# Mutating an antibody Fv against a DUF2922 domain-containing protein

The target, a DUF2922 domain-containing protein: MKEWKISFFNKDGVQDSMTISADTCPSIEEAATLVRSKLYPVAAELDEVNLPDTVASPVAKTLKSQHSVEITAITEVA

The starting Fv, with each chain numbered sequentially: VH: QITLKESGPTLVKPTQTLTLTCTFSGFSLAKTLTLQSWIRQPPGKALEWLASIFTPTVKFYNPSLKSRLTVTKDTSKNQVVLTMTNMDPVDTATYYCARDLGFYPLYWGQGTLVTVSS VL: DIQMTQSPSSLSTSVGDRVTITCRASQDIRNYVAWYQQKPGKAPKLLIYDATRLQSGVASRFSGSGSGTDFTFTISSLQPEDVATYFCQQVYSPSQTFGQGTKLEIK

This is the structural model for those sequences.
């Protein structure tokens, strides 16, 4: 099981991160959904899972456009 | 109403592997992407977080216990499963599963006491 | 890992009194703190999250404050049903940790 660091800018332009465990690199959409869960717990509880991906990275797009939060990197932790 | 129920053995011998299952009702793991957590509490002692799971592949483990823990999610059965290897009497505790609000455990099962003894 | 040092370990006071419980984090954890109430034989109940936010359905006499390393949980006027053990929790890191708890009793 590998560890991955998700790096992102919060709404104030400050660099932040979280570490996860996964065998493969998480997708941008998985990372964005986790960051949303961390920053906006109530909003995350109310949202439905987007099972069909008809728009590439819809959570990541919403985070950037509505909250100015942007995933900047997903890197393997040594 | 959202309910969670822990199931599994209540008595385990030292060195054995514990497997606990959390079954969700009133909430679909397949349709809602939230974190679920396992937390334990030795009698009269503090809560200790064990693991959380977000997707079948994205997980978080307590670093001091990471080598002994596996958490899995089966959305088709609406279940989350914890496996803990090499049980010791110090692992005697009430084990809780939870569905989280963000990263904070919000909906908790009633808990199951697991006793580890000869 | 991030340690949460909770004080006092126990407290005995009267109905109507103001109760204050503190948690200190071993590092800056911003506002990623929750407070829980646990009664004997029951699972914990989430009262406060993000340091200051009251969970839905929780009485307004409960409040939380603080940021960084020092956090305070307050019951403005103690009621008989508030007899319980109270825990803080940090979720700043994925490796969550809980305080040791404060046992609250009524004289």
């Amino acid at each position: 099981m590998k560890e991955w660091k998700i790096s992102f800018f919060n709404k104030d332009g400050v660099q932040d991160s979280m570490t996860i465990s996964a065998d493969t690199c998480p997708s941008i959409e998985e990372a964005a959904t986790l960051v949303r869960s961390k920053l906006y717990p109530v909003a995350a509880e109310l949202d439905e899972v987007n099972l069909p991906d008809t728009v590439a990275s819809p959570v990541a797009k919403t985070l950037k456009s509505q909250h100015s939060v942007e995933i900047t990197a997903i890197t393997e932790v040594a | 109403q959202i309910t969670l129920k822990e199931s599994g053995p209540t008595l385990v011998k030292p060195t054995q592997t514990l497997t606990l299952t959390c079954t969700f009702s009133g909430f679909s793991l397949a349709k809602t992407l939230t974190l679920q957590s396992w937390i334990r509490q030795p009698p009269g002692k503090a809560l200790e977080w064990l693991a959380s799971i977000f997707t079948p592949t994205v997980k978080f483990y307590n670093p001091s216990l990471k080598s002994r823990l596996t958490v899995t999610k089966d959305t088709s059965k609406n279940q989350v499963v914890l496996t803990m290897t090499n049980m010791d009497p110090v692992d005697t505790a009430t084990y809780y599963c939870a569905r989280d609000l963000g990263f904070y455990p919000l909906y908790w099962g009633q808990g199951t006491l697991v006793t580890v003894s000869s | 890992d991030i340690q949460m040092t909770q004080s006092p370990s126990s407290l005995s006071t009267s109905v109507g009194d103001r109760v204050t419980i503190t948690c200190r984090a071993s590092q800056d954890i911003r506002n990623y703190v929750a407070w829980y109430q646990q009664k004997p034989g029951k699972a914990p109940k989430l009262l406060i999250y993000d340091a200051t936010r009251l969970q839905s359905g929780v009485a307004s006499r409960f409040s939380g404050s603080g940021s960084g390393t020092d956090f305070t949980f307050t019951i403005s006027s103690l009621q008989p049903e508030d007899v319980a053990t109270y825990f803080c929790q940090q979720v700043y890191s994925p490796s969550q940790t809980f305080g040791q708890g404060t046992k609250l009793e009524i004289k």

All structures and binding outcomes here are computer predictions, based on how a model rated each interface, and none was measured.

## 1. Heavy R99N + heavy L106N

The design carrying heavy R99N + heavy L106N ranked far lower than the starting Fv, which remained the template, the best design so far and the base for further mutation. In CDR-H3, heavy R99 had formed a salt bridge with target E45, while heavy L106 only grazed that glutamate. With both asparagines in place, the Fv could not be reliably positioned on the target. Losing a positive charge beside an acidic residue was a plausible cause, but the effects of the two mutations could not be separated.

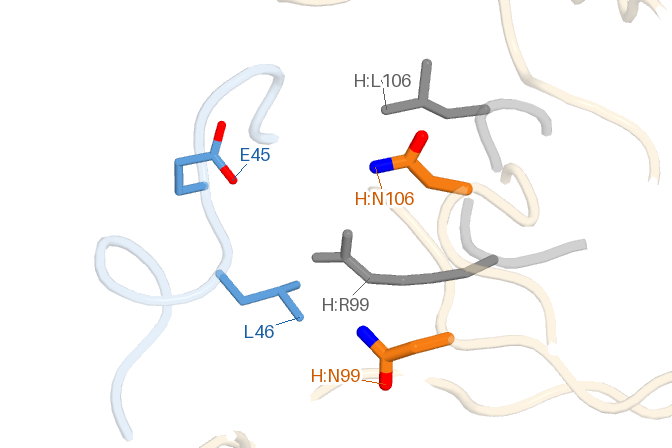
Heavy R99N + heavy L106N near target E45 and L46, with old side chains in gray, new ones in orange and target residues in blue. Each close-up shows one of several predicted models, with close polar atoms joined by dashes; the discussion ignores those that don't recur across predictions.

## 2. Light S93N

Light S93N left the ranking about where it was and was not kept. Serine and asparagine at this CDR-L3 position both made only glancing contact with target K38, so the exchange of small polar side chains probably had little to act on. Elsewhere, heavy F54 picked up packing against target E30, without evident benefit.

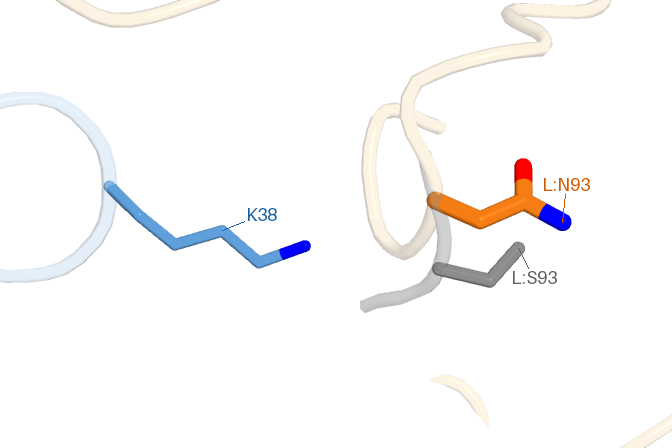
Light S93N beside target K38.

## 3. Heavy F60Y

With heavy F60Y, the modelled interaction got weaker, and the template stood. Heavy F60 in CDR-H2 had rested against target I20 and L34, whereas tyrosine retained only I20. The loop's other contacts shifted too: heavy V58 traded target I20 for A22, and heavy T57 gained a backbone hydrogen bond with target D23. Tyrosine adds just a hydroxyl to the ring, and that polar group may have fitted poorly against two aliphatic side chains.

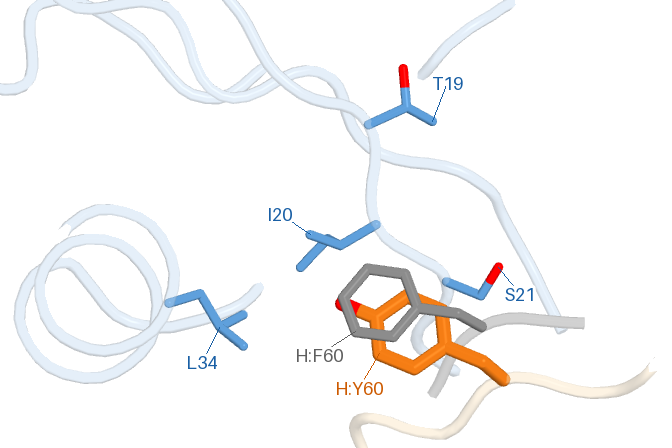
Heavy F60Y among target T19, I20, S21 and L34.

## 4. Heavy V58S

Heavy V58S dropped the design far down the ranking and was discarded. The CDR-H2 valine had packed against target I20, alongside heavy F60. The serine version yielded no dependable bound structure, so its contacts were unknown. Being smaller and polar, serine presumably left this hydrophobic part of the target poorly covered.

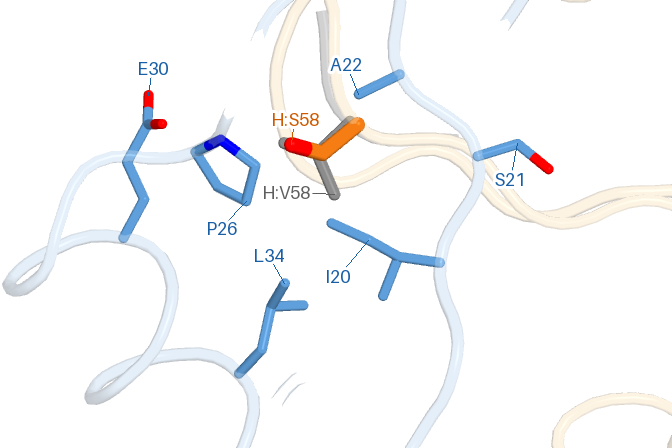
Heavy V58S with surrounding target residues, including I20, P26, E30 and L34.

## 5. Heavy L101W

The predicted interaction became much weaker with heavy L101W, so the template kept its leucine. That CDR-H3 side chain had lain against target P41 and E45. With tryptophan, the placement of the Fv was too uncertain to interpret. The large, rigid indole may have exceeded the available space, despite being hydrophobic.

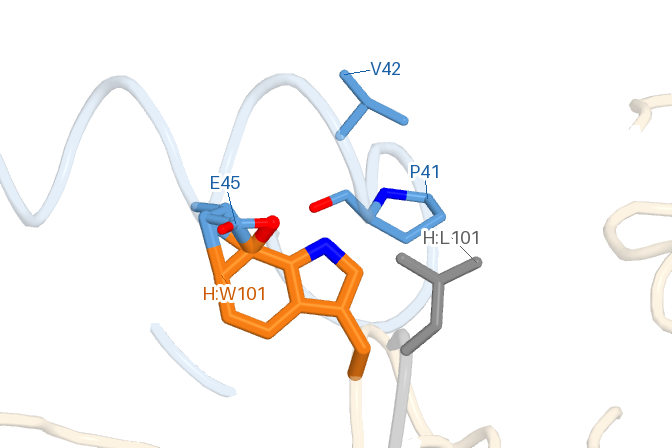
Heavy L101W next to target P41, V42 and E45.

## 6. Light Y49G

Light Y49G ranked lower than the template and was not carried forward. Although it belongs to the framework, light Y49 had packed against target V42, and glycine made no lasting contact in its place. Removing the ring probably cost useful nonpolar surface, a reminder that residues outside the CDRs can contribute to an interface.

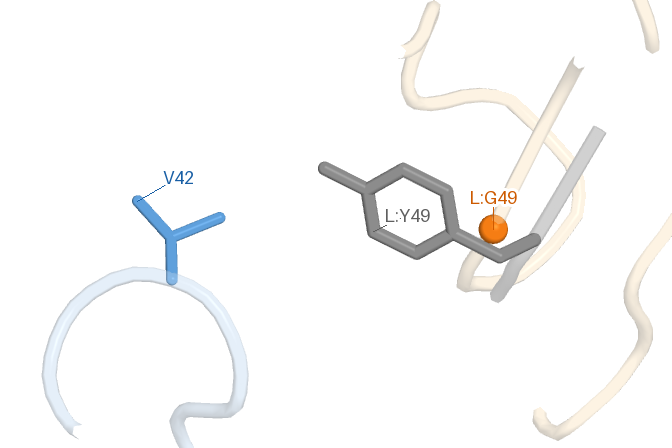
Light Y49G beside target V42.

## 7. Heavy R99L

Heavy R99L weakened the modelled interaction, leaving the template unchanged. The salt bridge to target E45 disappeared, and leucine merely brushed target L46. Heavy F27 gained packing with target L46 and heavy Y104 with target P41, while heavy F60 lost target L34. Both designs lacking the arginine had ranked lower, which suggested that its charge mattered here and that extra packing nearby did not replace it.

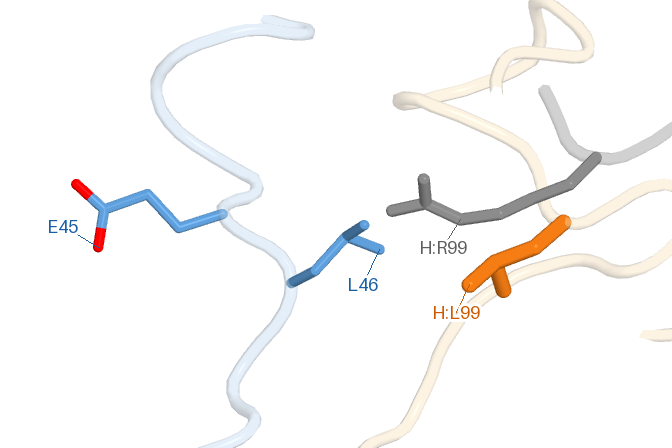
Heavy R99L near target E45 and L46.

## 8. Heavy V58W

The heavy V58W design fell far below the template and was set aside. Where valine had contacted target I20, tryptophan gave no trustworthy arrangement of the complex. Since small, polar serine and bulky tryptophan both fared badly, the position appeared to need a compact hydrophobic side chain.

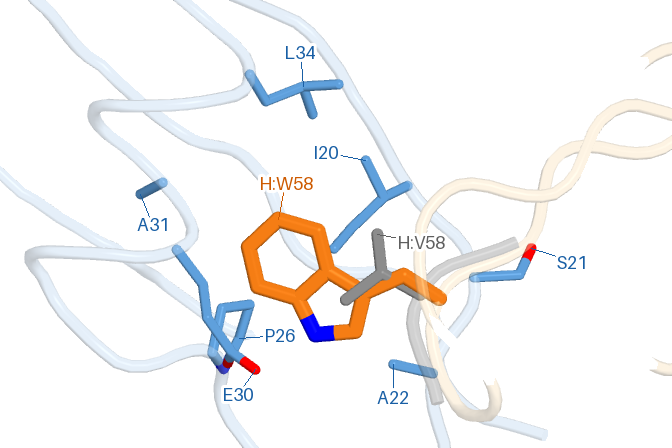
Heavy V58W with nearby target residues, including I20, A22, E30, A31 and L34.

## 9. Heavy K31V + heavy K59M

Together, heavy K31V + heavy K59M made no appreciable difference to the ranking, and neither was retained. In CDR-H1, heavy K31 had shared a backbone hydrogen bond with target V49, whereas valine only skimmed target E48, V49 and N50. In CDR-H2, heavy M59 preserved the backbone hydrogen bond to target S21 and added packing with target M1. Both lysines had bonded through the main chain, which may explain why their side chains seemed replaceable, although a loss and a gain could also have cancelled.

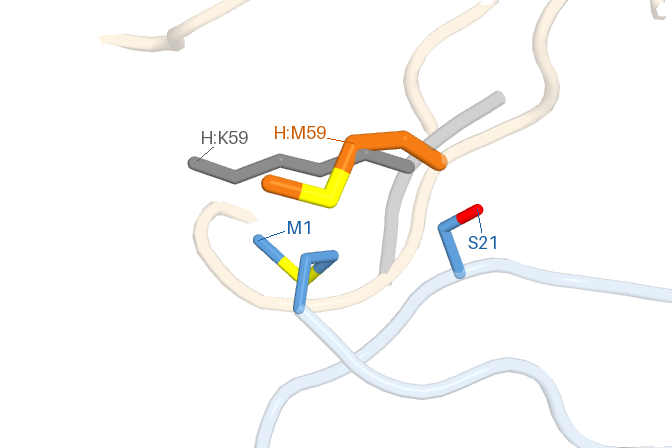
Heavy K59M beside target M1 and S21.

## 10. Heavy F54L

Heavy F54L ranked higher, and this design became the template. The CDR-H2 phenylalanine had packed against T33 and L34 on a target helix. Leucine kept both and added target E30, while heavy K59 lost its backbone hydrogen bond to target S21.

The E30 contact alone was an unconvincing explanation, because phenylalanine had also made it in several designs that ranked no higher. A smaller, more flexible hydrophobic side chain may simply have fitted the helix surface better than a flat ring.

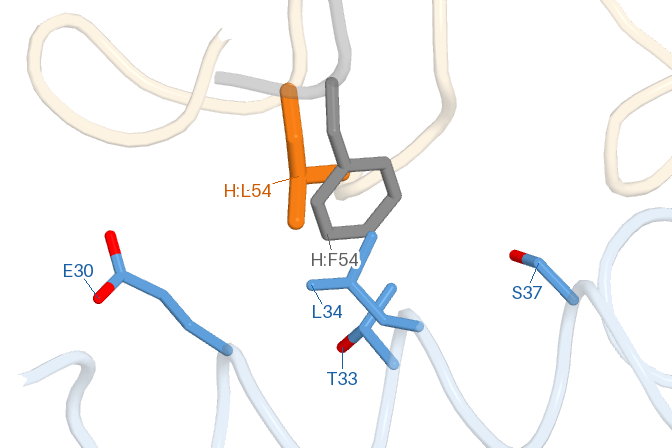
Heavy F54L against target E30, T33, L34 and S37.

## 11. Heavy L106K + light P94T

The modelled interaction grew stronger with heavy L106K + light P94T, and both joined heavy F54L in the template. Heavy L106 had scarcely reached target E45, but lysine packed against it and formed a salt bridge. In CDR-L3, light P94 had been in only faint contact with target T19 in the preceding template, and threonine lightly touched T19 and I20.

The new charge pair was the more obvious explanation, and it agreed with the apparent value of heavy R99 near the same acidic stretch. Neither mutation was tested alone, however, so the gain belonged to the pair.

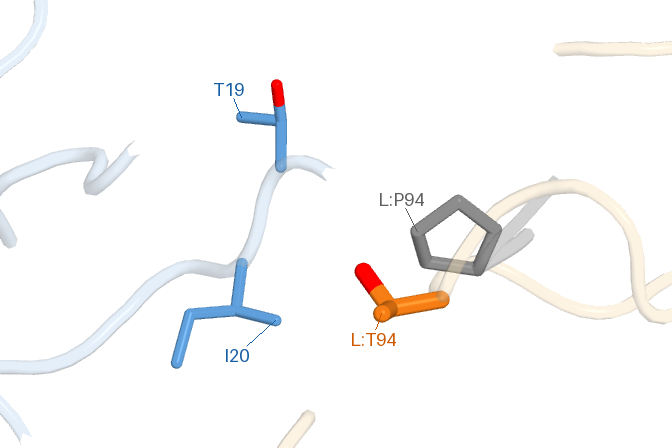
Light P94T near target T19 and I20.

## 12. Light S93D

Light S93D ranked about level with the template and was not adopted. Aspartate might have been expected to pair with target K38, but it stayed at the fringe of that residue, as serine had. Heavy T34 gained packing against target E48 elsewhere. An opposite charge generally needs suitable distance and orientation to help, and serine, asparagine and aspartate all behaved alike here.

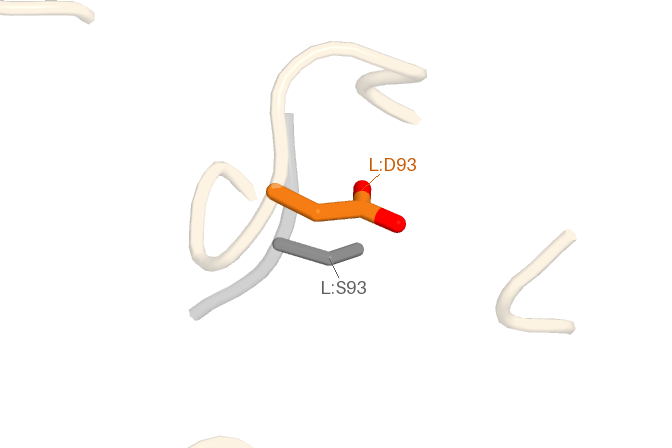
Light S93D, with no target residue near enough to be drawn.

## 13. Heavy L101F

Heavy L101F left the predicted interaction essentially unchanged, so leucine stayed. Phenylalanine maintained the contacts with target P41 and E45 and added V42, but light Y49 lost its own packing against V42. One binder residue seemed to have taken over another's contact for no net gain. The position thus accepted leucine or a single ring, while tryptophan was apparently too large.

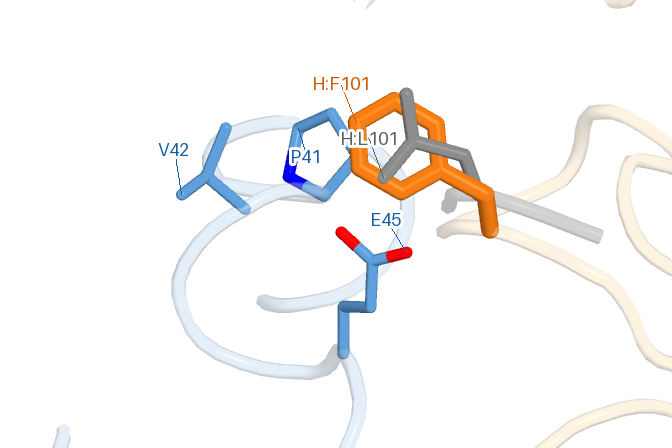
Heavy L101F next to target P41, V42 and E45.

## 14. Light Y32F

With light Y32F, the design ranked higher and replaced the template. The CDR-L1 ring lay against target K38 with or without its hydroxyl. The new contacts were all on the heavy chain: hydrogen bonds from heavy T32 to target E48 and from heavy T57 to target E30, and a backbone hydrogen bond between heavy L33 and target R36. Removing the hydroxyl may have let the Fv settle differently, but the local contacts did not explain the gain.

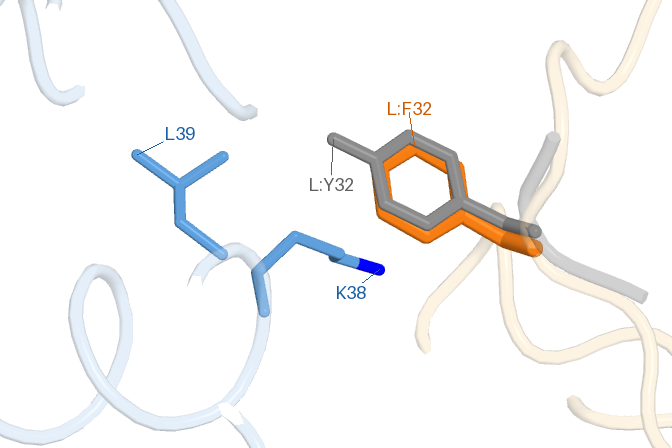
Light Y32F beside target K38 and L39.

## 15. Heavy F60Y

Heavy F60Y, now made on the updated template, again ranked lower and was rejected. Tyrosine held on to target I20 and reached S21, but gave up L34. The hydrogen bonds from heavy L33 to target R36 and from heavy T57 to target E30 also vanished, while heavy K66 came away from target M1. Losing L34 in both backgrounds supported the inference that an unsubstituted ring better bridged target I20 and L34.

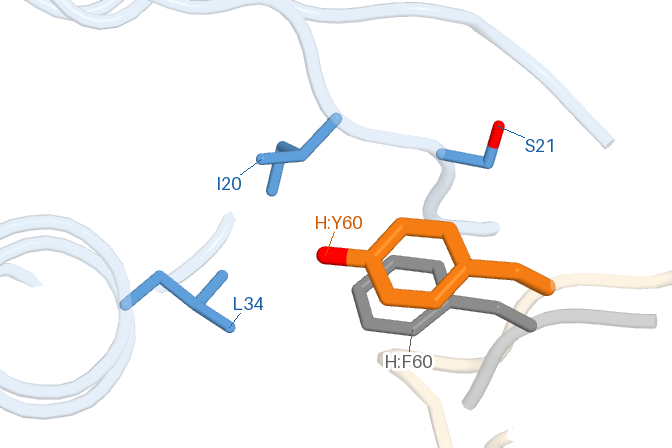
Heavy F60Y among target I20, S21 and L34.

## The final design and what the target wants

The best design overall was design 14, which carried heavy F54L + heavy L106K + light Y32F + light P94T. It ranked far higher than the starting Fv, and its interface was predicted with confidence.

Its sequence: VH: QITLKESGPTLVKPTQTLTLTCTFSGFSLAKTLTLQSWIRQPPGKALEWLASILTPTVKFYNPSLKSRLTVTKDTSKNQVVLTMTNMDPVDTATYYCARDLGFYPKYWGQGTLVTVSS VL: DIQMTQSPSSLSTSVGDRVTITCRASQDIRNFVAWYQQKPGKAPKLLIYDATRLQSGVASRFSGSGSGTDFTFTISSLQPEDVATYFCQQVYSTSQTFGQGTKLEIK

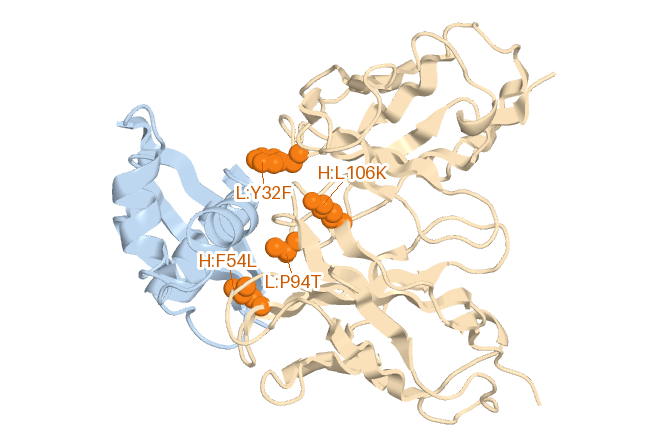
The whole final complex, with the target in pale blue, the binder in pale orange and the side chains that differ from the start as orange spheres.

The predictions favored closely fitted hydrophobic side chains over target I20, T33 and L34: leucine at heavy 54, valine at heavy 58 and phenylalanine at heavy 60. Beside them, heavy T55 and T57 hydrogen-bonded to target E30. At the acidic stretch, the preferred design offered positive charges, with heavy K106 paired to target E45 and heavy R99 now paired to target E48. That lysine was only ever tested together with light T94, which ended up against target I20.

Around target P41 and V42, the predictions supported leucine or phenylalanine at heavy 101 and keeping the tyrosine at light 49. At target K38 they preferred phenylalanine to tyrosine at light 32, alongside backbone hydrogen bonds from light V91 and Y92. Heavy F103 spanned target M18, L34, S37 and K38, although no mutation tested its importance.

The changes to avoid, on these predictions, were a small polar residue at heavy 58, tryptophan at heavy 58 or 101, a ring hydroxyl at heavy 60, an uncharged replacement for heavy R99, and removal of the light Y49 side chain.